Student: The target is the bacterial ribonuclease VapC: MGCRGDPFGATVSILFLADNSVIQRLRKPTIRAAWAALRERGDIATCLPTLLEAGFSARSATDHSALTRLERGAKIVLPPAPEMVDIALEIQAALFAAGIGRAVGVSDLQIAATAIHHSSPDTPVVVVHYDADFDFVARVDSRFRAEWIVPRGTADG

The starting design is a 71-residue minibinder: MRRRRYRGMTRAERKAELIKEGREYLRIAKENGGDEESFDIYENYIIAFILNLLDGVSIEEFEELFEEIKR

Folding the sequences together gives this model.
Amino acid sequence: MGCRGDPFGATVSILFLADNSVIQRLRKPTIRAAWAALRERGDIATCLPTLLEAGFSARSATDHSALTRLERGAKIVLPPAPEMVDIALEIQAALFAAGIGRAVGVSDLQIAATAIHHSSPDTPVVVVHYDADFDFVARVDSRFRAEWIVPRGTADG
Amino acid sequence: MRRRRYRGMTRAERKAELIKEGREYLRIAKENGGDEESFDIYENYIIAFILNLLDGVSIEEFEELFEEIKR
């Protein structure tokens, strides 16, 4: 339950930091339904690596401006912070210590660090994805919270 | 989210703004850089826009809005 139904205030209780692995699948009806269900639980957030990936799909300056305006207007932007440097490197170090140091790429580490840094008891930040790499992050860092948008294997292709 | 852009709007006003901005994005994407390979990408972002801007979007309302934007 998000705080959206609270008659005494408009409080965001959960922020879902949506990975591009979900966004790229939104034409699938099951993914659309799951996304709509997230909106009942909280708001959708984005972050720098995800915005840059979206912007990278553009083919002109005008297209880029329109797309990034749309994305920034519809989502809560969780900004970079100095603390995220240490968080991202800590995750990467823990992955190496577990023998899977190369399992999670640069973008996913930055997304995970964003979620951890901006998460609080009043406003948890949960990464929503369709990318098994985030399972590796959760295995090595108990601060990290993530959900598959739909069960693994049900939205491949 | 910079919800401030839409703060104070009624749901009907948000719907109207959603259609306007979605159409403008799609028009620009098709005219300046869109190709058949990019078509799916543009649709994914429009779907996200619909579902993020409005609360309680039914399947029927989603389909109406999506078609309205694409028209």
């Amino acid at each position: 339950m998000g705080c959206r139904g609270d008659p005494f205030g408009a409080t965001v209780s959960i922020l879902f930091l949506a990975d591009n692995s979900v966004i790229q699948r939104l034409r699938k009806p099951t993914i659309r339904a799951a996304w709509a269900a997230l909106r009942e639980r909280g708001d959708i957030a984005t972050c720098l690596p995800t915005l840059l990936e979206a912007g990278f799909s553009a083919r002109s300056a005008t297209d880029h401006s329109a797309l990034t305006r749309l994305e920034r207007g519809a989502k809560i932007v969780l900004p970079p912070a100095p603390e995220m440097v240490d968080i991202a490197l800590e995750i990467q170090a823990a992955l190496f210590a577990a023998g899977i140091g190369r399992a999670v790429g640069v973008s996913d580490l930055q997304i995970a660090a964003t979620a951890i840094h901006h998460s609080s008891p009043d406003t948890p930040v949960v990464v929503v994805h369709y990318d098994a790499d985030f399972d590796f992050v959760a295995r090595v860092d108990s601060r990290f919270r993530a959900e598959w948008i739909v069960p693994r294997g049900t939205a491949d292709g | 989210m910079r919800r401030r852009r839409y703060r104070g709007m009624t749901r009907a006003e948000r719907k109207a703004e959603l259609i306007k901005e979605g159409r403008e994005y799609l028009r620009i994407a098709k005219e300046n850089g869109g190709d058949e390979e990019s078509f799916d990408i543009y649709e994914n972002y429009i779907i996200a826009f619909i579902l993020n801007l409005l609360d309680g979007v039914s399947i029927e309302e989603f389909e109406e809005l999506f078609e309205e934007i694409k028209r």

How does it sit?

Tutor: All structures and binding effects here come from computational prediction, not laboratory measurement. The binder's second helix runs along target I23 to R27, R32 and W35, and also reaches target L67, L70 and A74. Its first helix lies against the target helix bearing T62, A66 and R69. This design is our initial parent sequence, the one each mutant is made from and compared with.

Student: Take M1→R/I28→A/L51→E. Binder M1 has no stable partner, I28 touches target T62, D63 and A66, and L51 rests on target R32 and W35.

Tutor: That mutant is far inferior by the score. Alanine loses target A66, and glutamate keeps target W35 but loses R32. Reduced nonpolar packing at either site may be responsible.

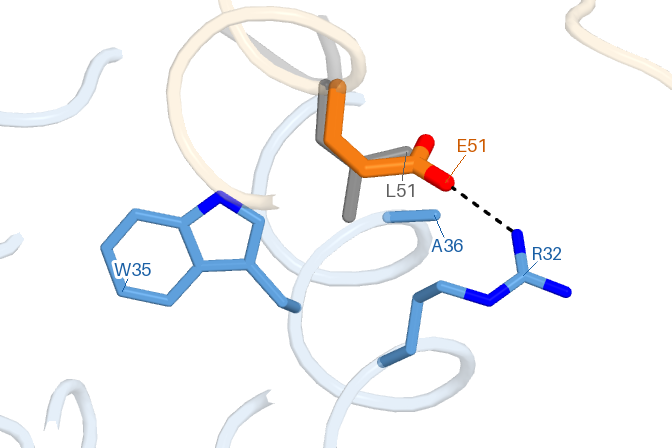
L51→E beside target R32, W35 and A36, with the old side chain gray, the new one orange and target residues blue. These views use one predicted model apiece and draw its polar contacts as dashes; some don't hold up in repeat predictions, and the text doesn't count them.

Student: What about Y6→E/I28→V? Binder Y6 lies against target G73, and I28 against target T62, D63 and A66.

Tutor: By the score it is far inferior. The binder cannot be placed reliably, so there are no contacts to show which mutation matters.

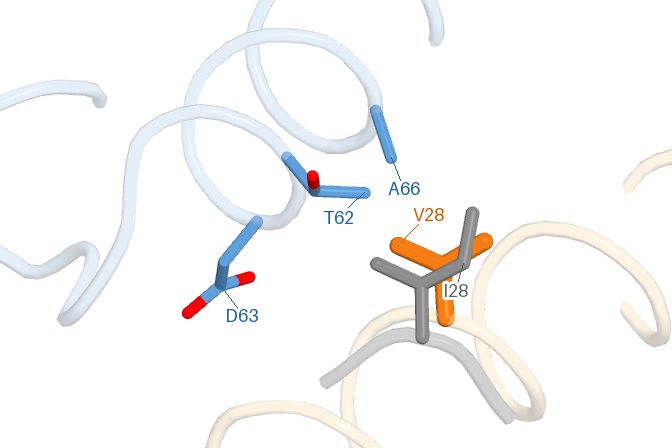
I28→V with target T62, D63 and A66.

Student: And N32→Y/D35→N? Both binder residues graze target R59, and N32 also brushes target S60 and T62.

Tutor: The score is about level, so the parent sequence stays. Tyrosine settles against target S60, T62 and D63, while binder G33 loses its backbone hydrogen bond to target R59. Gain and loss may cancel.

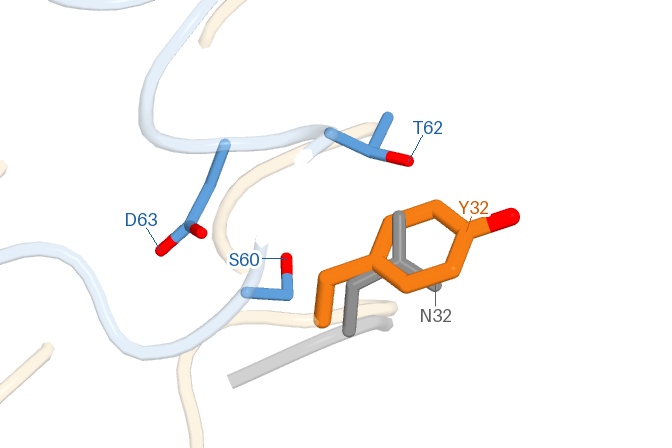
N32→Y with target S60, T62 and D63.

Student: How does R2→L/I28→V/E43→Q fare? Binder R2 skims the target near K75, I28 meets target T62, D63 and A66, and E43 forms a salt bridge with target R27.

Tutor: It is inferior by the score. Valine retains only target T62, and neither leucine nor glutamine finds a lasting partner. The missing charge pair and thinner packing are plausible causes.

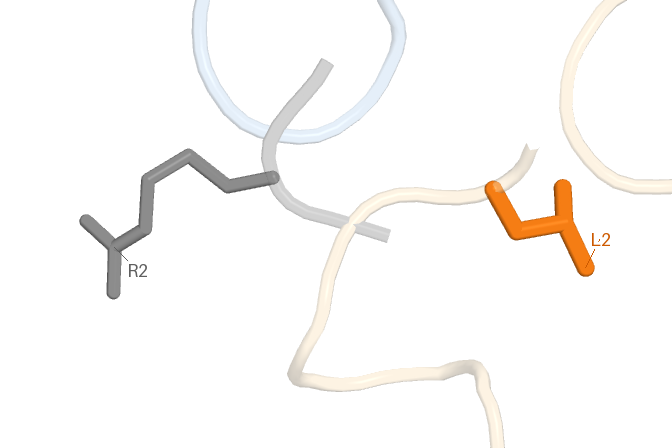
R2→L, with the old binder laid onto the new pose and no target residue near enough to draw.

Student: Consider Y45→I/I47→Q. Binder Y45 touches target I23, A54, L67 and E71; I47 touches target L26, R27 and R32.

Tutor: The score rates it inferior. Isoleucine reaches only target L67 and L70. Glutamine keeps target L26 and hydrogen-bonds to R32, but binder D40 loses its salt bridge to target R27. Perhaps the new bond cannot repay that loss and the removal of the ring.

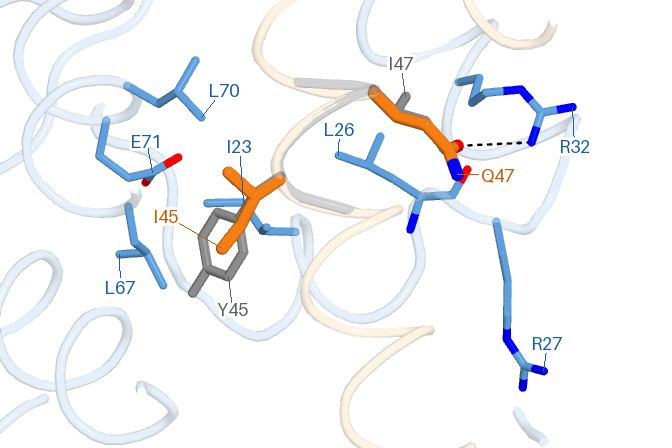
Y45→I/I47→Q among target I23, L26, R27, R32, L67, L70 and E71.

Student: What of R5→W/Y45→M/N52→M? Binder R5 bonds to target R69's backbone, Y45 spans target I23 and L67, and N52 hydrogen-bonds to target W35.

Tutor: This mutant is far inferior by the score, with no dependable pose. Flexible methionine may replace the tyrosine ring poorly, but the mutations cannot be separated.

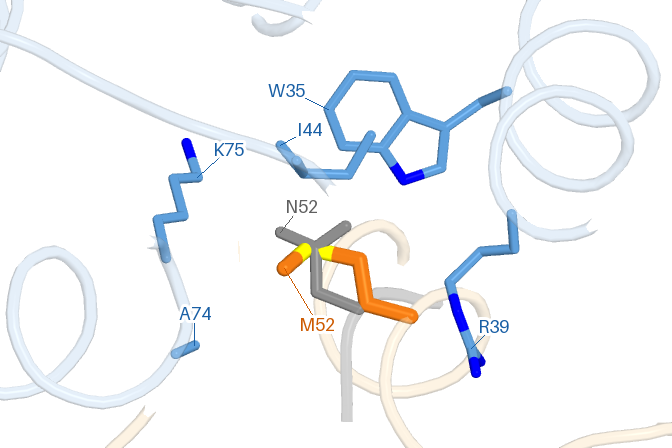
N52→M with target W35, R39, I44 and A74.

Student: And N44→Y/D55→W? Binder N44 hydrogen-bonds to the backbone of target I23, Q24, L26 and R27, and D55 pairs with target R39.

Tutor: Far inferior by the score. Tyrosine leans on target Q24 and R27 without those hydrogen bonds, and tryptophan trades the salt bridge for faint contact with target R4 and E40. Exposed backbone probably suits a small amide, which can both donate and accept hydrogen bonds.

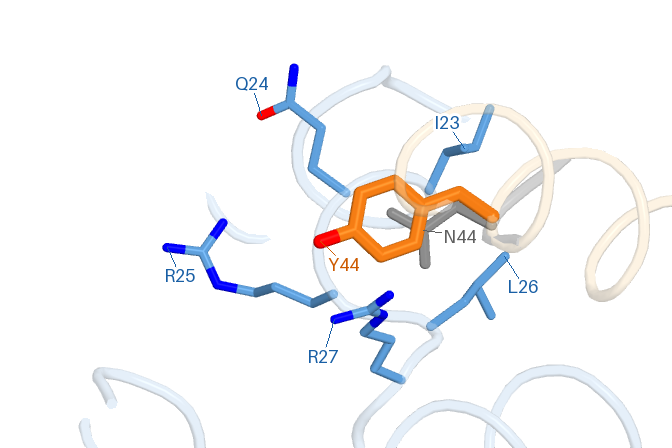
N44→Y beside target I23 through R27.

Student: Suppose R3→H/Y25→N/E43→Y. Binder R3 pairs with target D43, Y25 covers target A66, L67 and L70, and E43 pairs with target R27.

Tutor: The result is far inferior by the score, and its placement is uncertain. Removing charged partners and an aromatic contact together may leave too little to hold it.

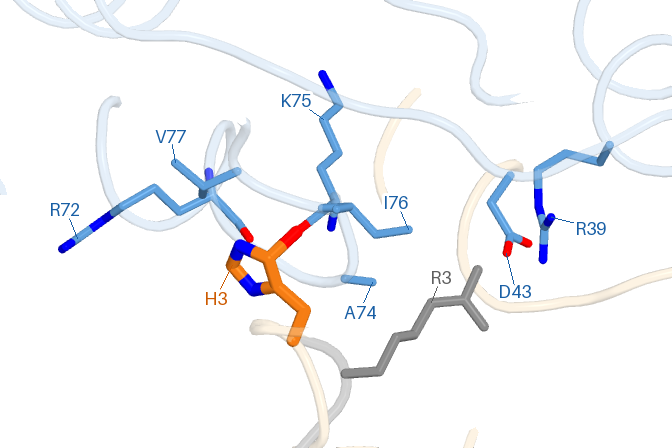
R3→H with target R39, D43 and neighbors including K75.

Student: How about R3→K/E21→Y/A29→H? Binder R3 and E21 form salt bridges with target D43 and R69 respectively, and A29 just reaches target D63.

Tutor: By the score, far inferior. No trustworthy pose emerges, so crowding by the new rings is only a guess.

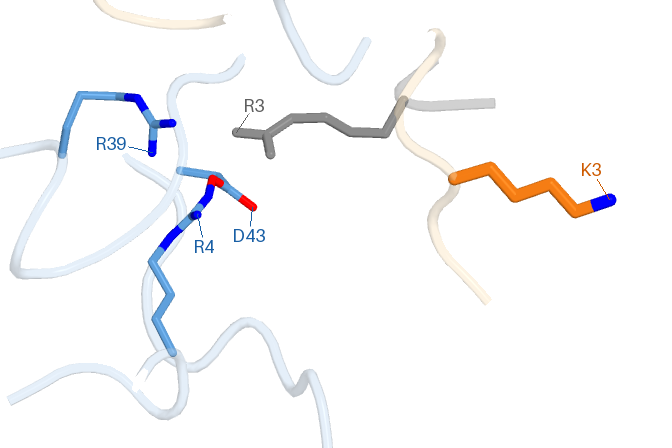
R3→K laid onto the earlier pose, with target R4, R39 and D43.

Student: Then D40→Y/N44→E/I47→Y? Binder D40 pairs with target R27, N44 bonds to the adjoining target backbone, and I47 meets target L26, R27 and R32.

Tutor: It comes out far inferior by the score and has no reliable pose. All these mutations surround target R27, suggesting that this patch cannot absorb so much added bulk and rearranged charge.

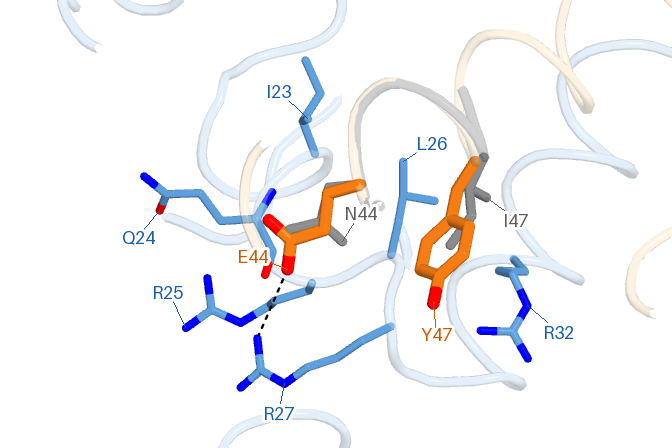
N44→E/I47→Y with target I23 through R27 and R32.

Student: What does M1→Q/F49→L do? Binder M1 is unengaged, while F49 sits on target L70 and A74.

Tutor: The score marks it far inferior. Leucine keeps target L70 but loses A74, glutamine grazes target I76, and binder R5 and Y6 lose contacts. The ring's longer reach probably matters, though it is not changed alone.

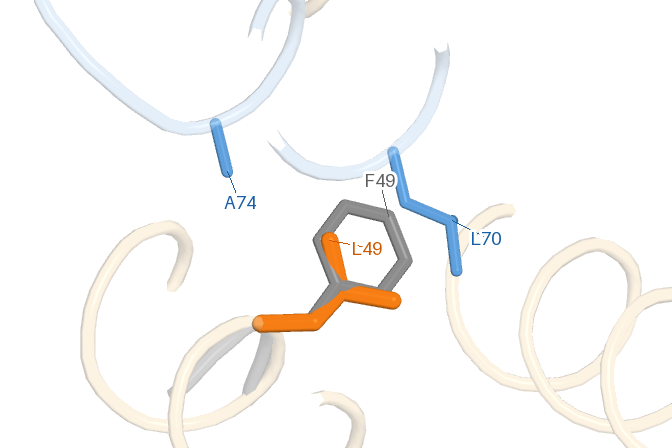
F49→L with target L70 and A74.

Student: And M1→I/D35→L? Of these binder residues, only D35 touches the target, lightly, at R59.

Tutor: It is inferior by the score. Isoleucine gains target I76, leucine has no steady partner, and binder G33 loses its bond to target R59. Removing a negative charge near that arginine may hurt, but the contacts give no clear explanation.

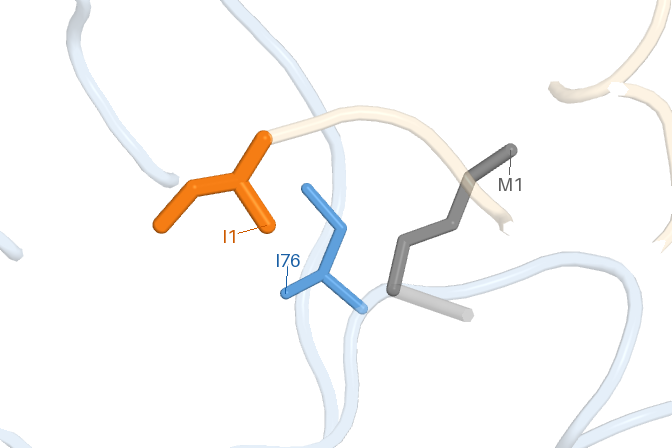
M1→I beside target I76, with the old binder laid onto the new pose.

Student: What about E37→D/N44→I/F62→R? Binder E37 has no regular partner, N44 bonds to the target backbone around Q24, and F62 lies on target R32.

Tutor: Far inferior by the score, without a credible pose. Isoleucine's side chain cannot hydrogen-bond, and arginine would bring like charge toward target R32; either could contribute.

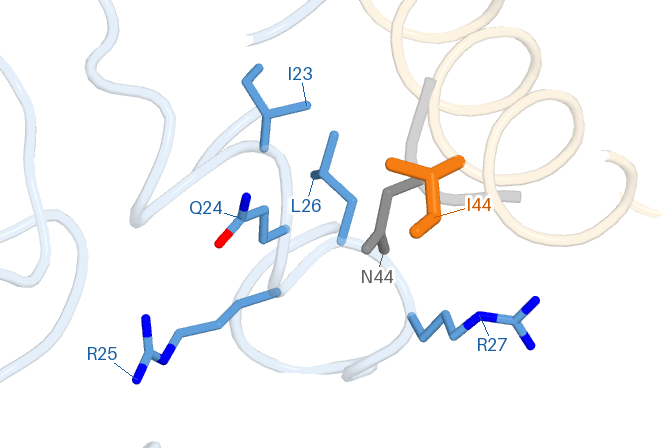
N44→I with target I23 through R27.

Student: Consider S38→R/N52→S/V57→I. Binder S38 hydrogen-bonds to target R59, N52 to target W35, and V57 has no stable contact.

Tutor: This mutant is far superior by the score and becomes the parent sequence, with all three mutations. The pose shifts. Arginine forms a salt bridge with target D63 and bonds to target S57's backbone. It lies against the like-charged target R59, which now pairs with binder E37. Serine keeps target I44 and A74, and isoleucine brushes target A36. The new charge network plausibly outweighs lost bonds to target R69, although no mutation is isolated.

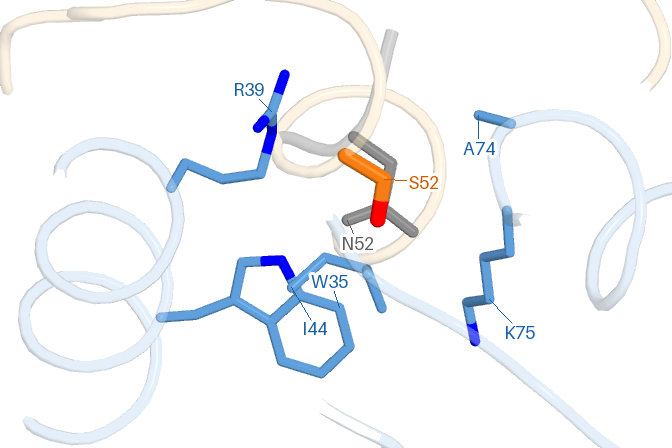
N52→S with target W35, R39, I44 and A74.

Student: From there, I41→Y/N44→M? Binder I41 touches target L67, and N44 bonds to the backbone of target Q24, L26 and R27.

Tutor: By the score it is inferior to the new parent sequence. Tyrosine moves to target S57, and methionine touches target Q24 and R27 without hydrogen bonds. Again, packing seems a poor substitute for the amide.

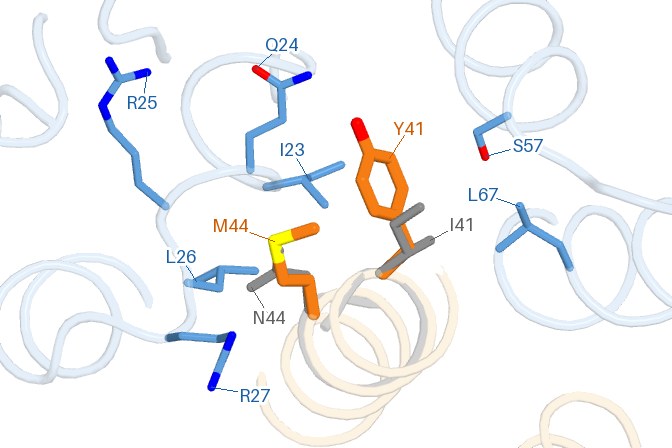
I41→Y/N44→M with target I23 through R27, S57 and L67.

Student: And N32→S/D55→K? Binder N32 bonds to target R59 and S60 and touches D63; binder D55 pairs with target R39.

Tutor: It is superior by the score, so both mutations join the parent sequence. Serine keeps only target D63, lysine lies along target R39 and E40, and binder I59 gains target A33. Lysine may suit the acidic target E40, but with several bonds lost, the contacts do not readily explain the gain.

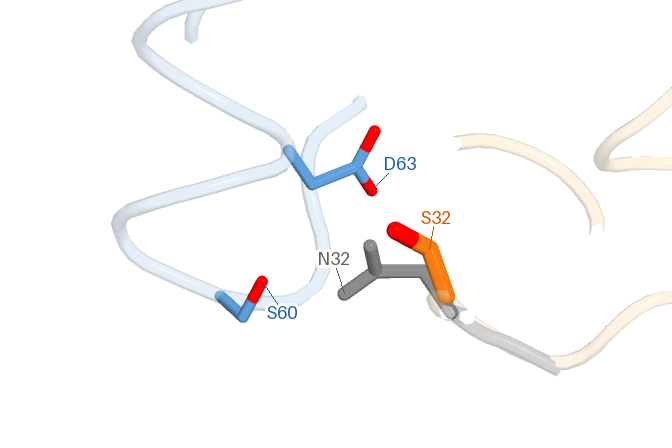
N32→S with target S60 and D63.

Student: How about R2→D/E21→D/I50→V? None of these binder residues now holds a steady contact.

Tutor: The score is essentially unchanged, and the parent sequence stands. Binder D2 and R3 pick up target G73, while the other mutated sites stay unengaged, so these positions appear peripheral in this pose.

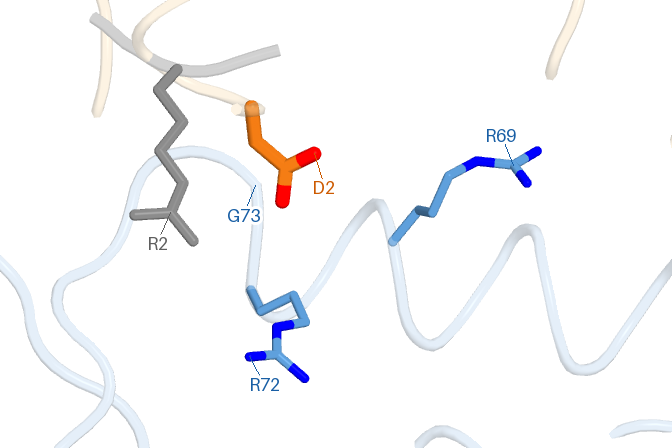
R2→D with target R69, R72 and G73.

Student: What of R38→S/L51→E/K55→D? Binder R38 engages target S57, R59 and D63, L51 covers target R32 and W35, and K55 meets target R39 and E40.

Tutor: That is far inferior by the score, and no pose is dependable. It undoes two adopted mutations and puts charge at a packing position; any of these could be costly.

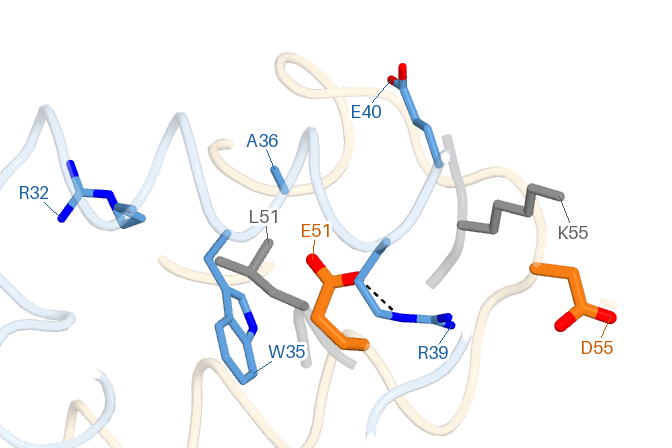
L51→E/K55→D with target R32, W35, A36, R39 and E40.

Student: Which design is best overall?

Tutor: The one carrying N32→S/S38→R/N52→S/D55→K/V57→I, far superior to the start by the score and with a confidently predicted interface: MRRRRYRGMTRAERKAELIKEGREYLRIAKESGGDEERFDIYENYIIAFILSLLKGISIEEFEELFEEIKR

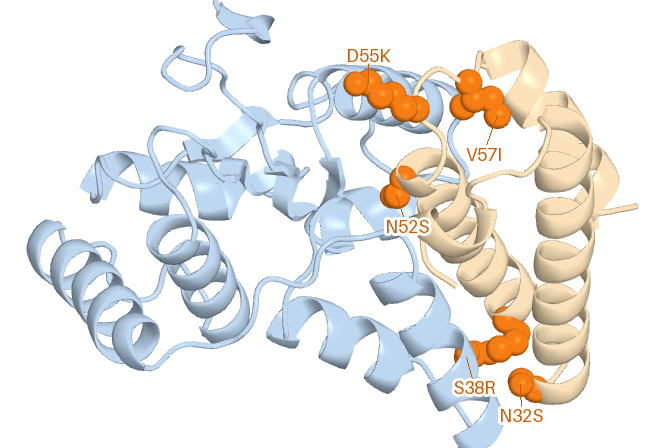
The final complex, with the target pale blue, the binder pale orange and side chains that differ from the start as orange spheres.

Student: So what does this target want from a binder?

Tutor: The predictions favor an interface carried by the binder's second helix, though grouped mutations make each assignment an inference. They favor a small amide at binder 44 for the target backbone around Q24 to R27, and acids at binder 40 and 43 for target R27. Arginine at binder 38 suits target D63, with an acid at binder 37 for target R59.

For packing, they favor aromatic rings at binder 25, 45 and 49 around target L67, L70 and A74, aliphatic side chains at binder 47 and 51 by target L26, R32 and W35, and isoleucine at binder 28 by target A66. Serines at binder 32 and 52 and lysine at 55 fit the best design. They disfavor replacing binder N44 with bulky, nonpolar or acidic residues, shrinking those packing side chains, removing the acids beside target R27, and placing glutamate at binder 51.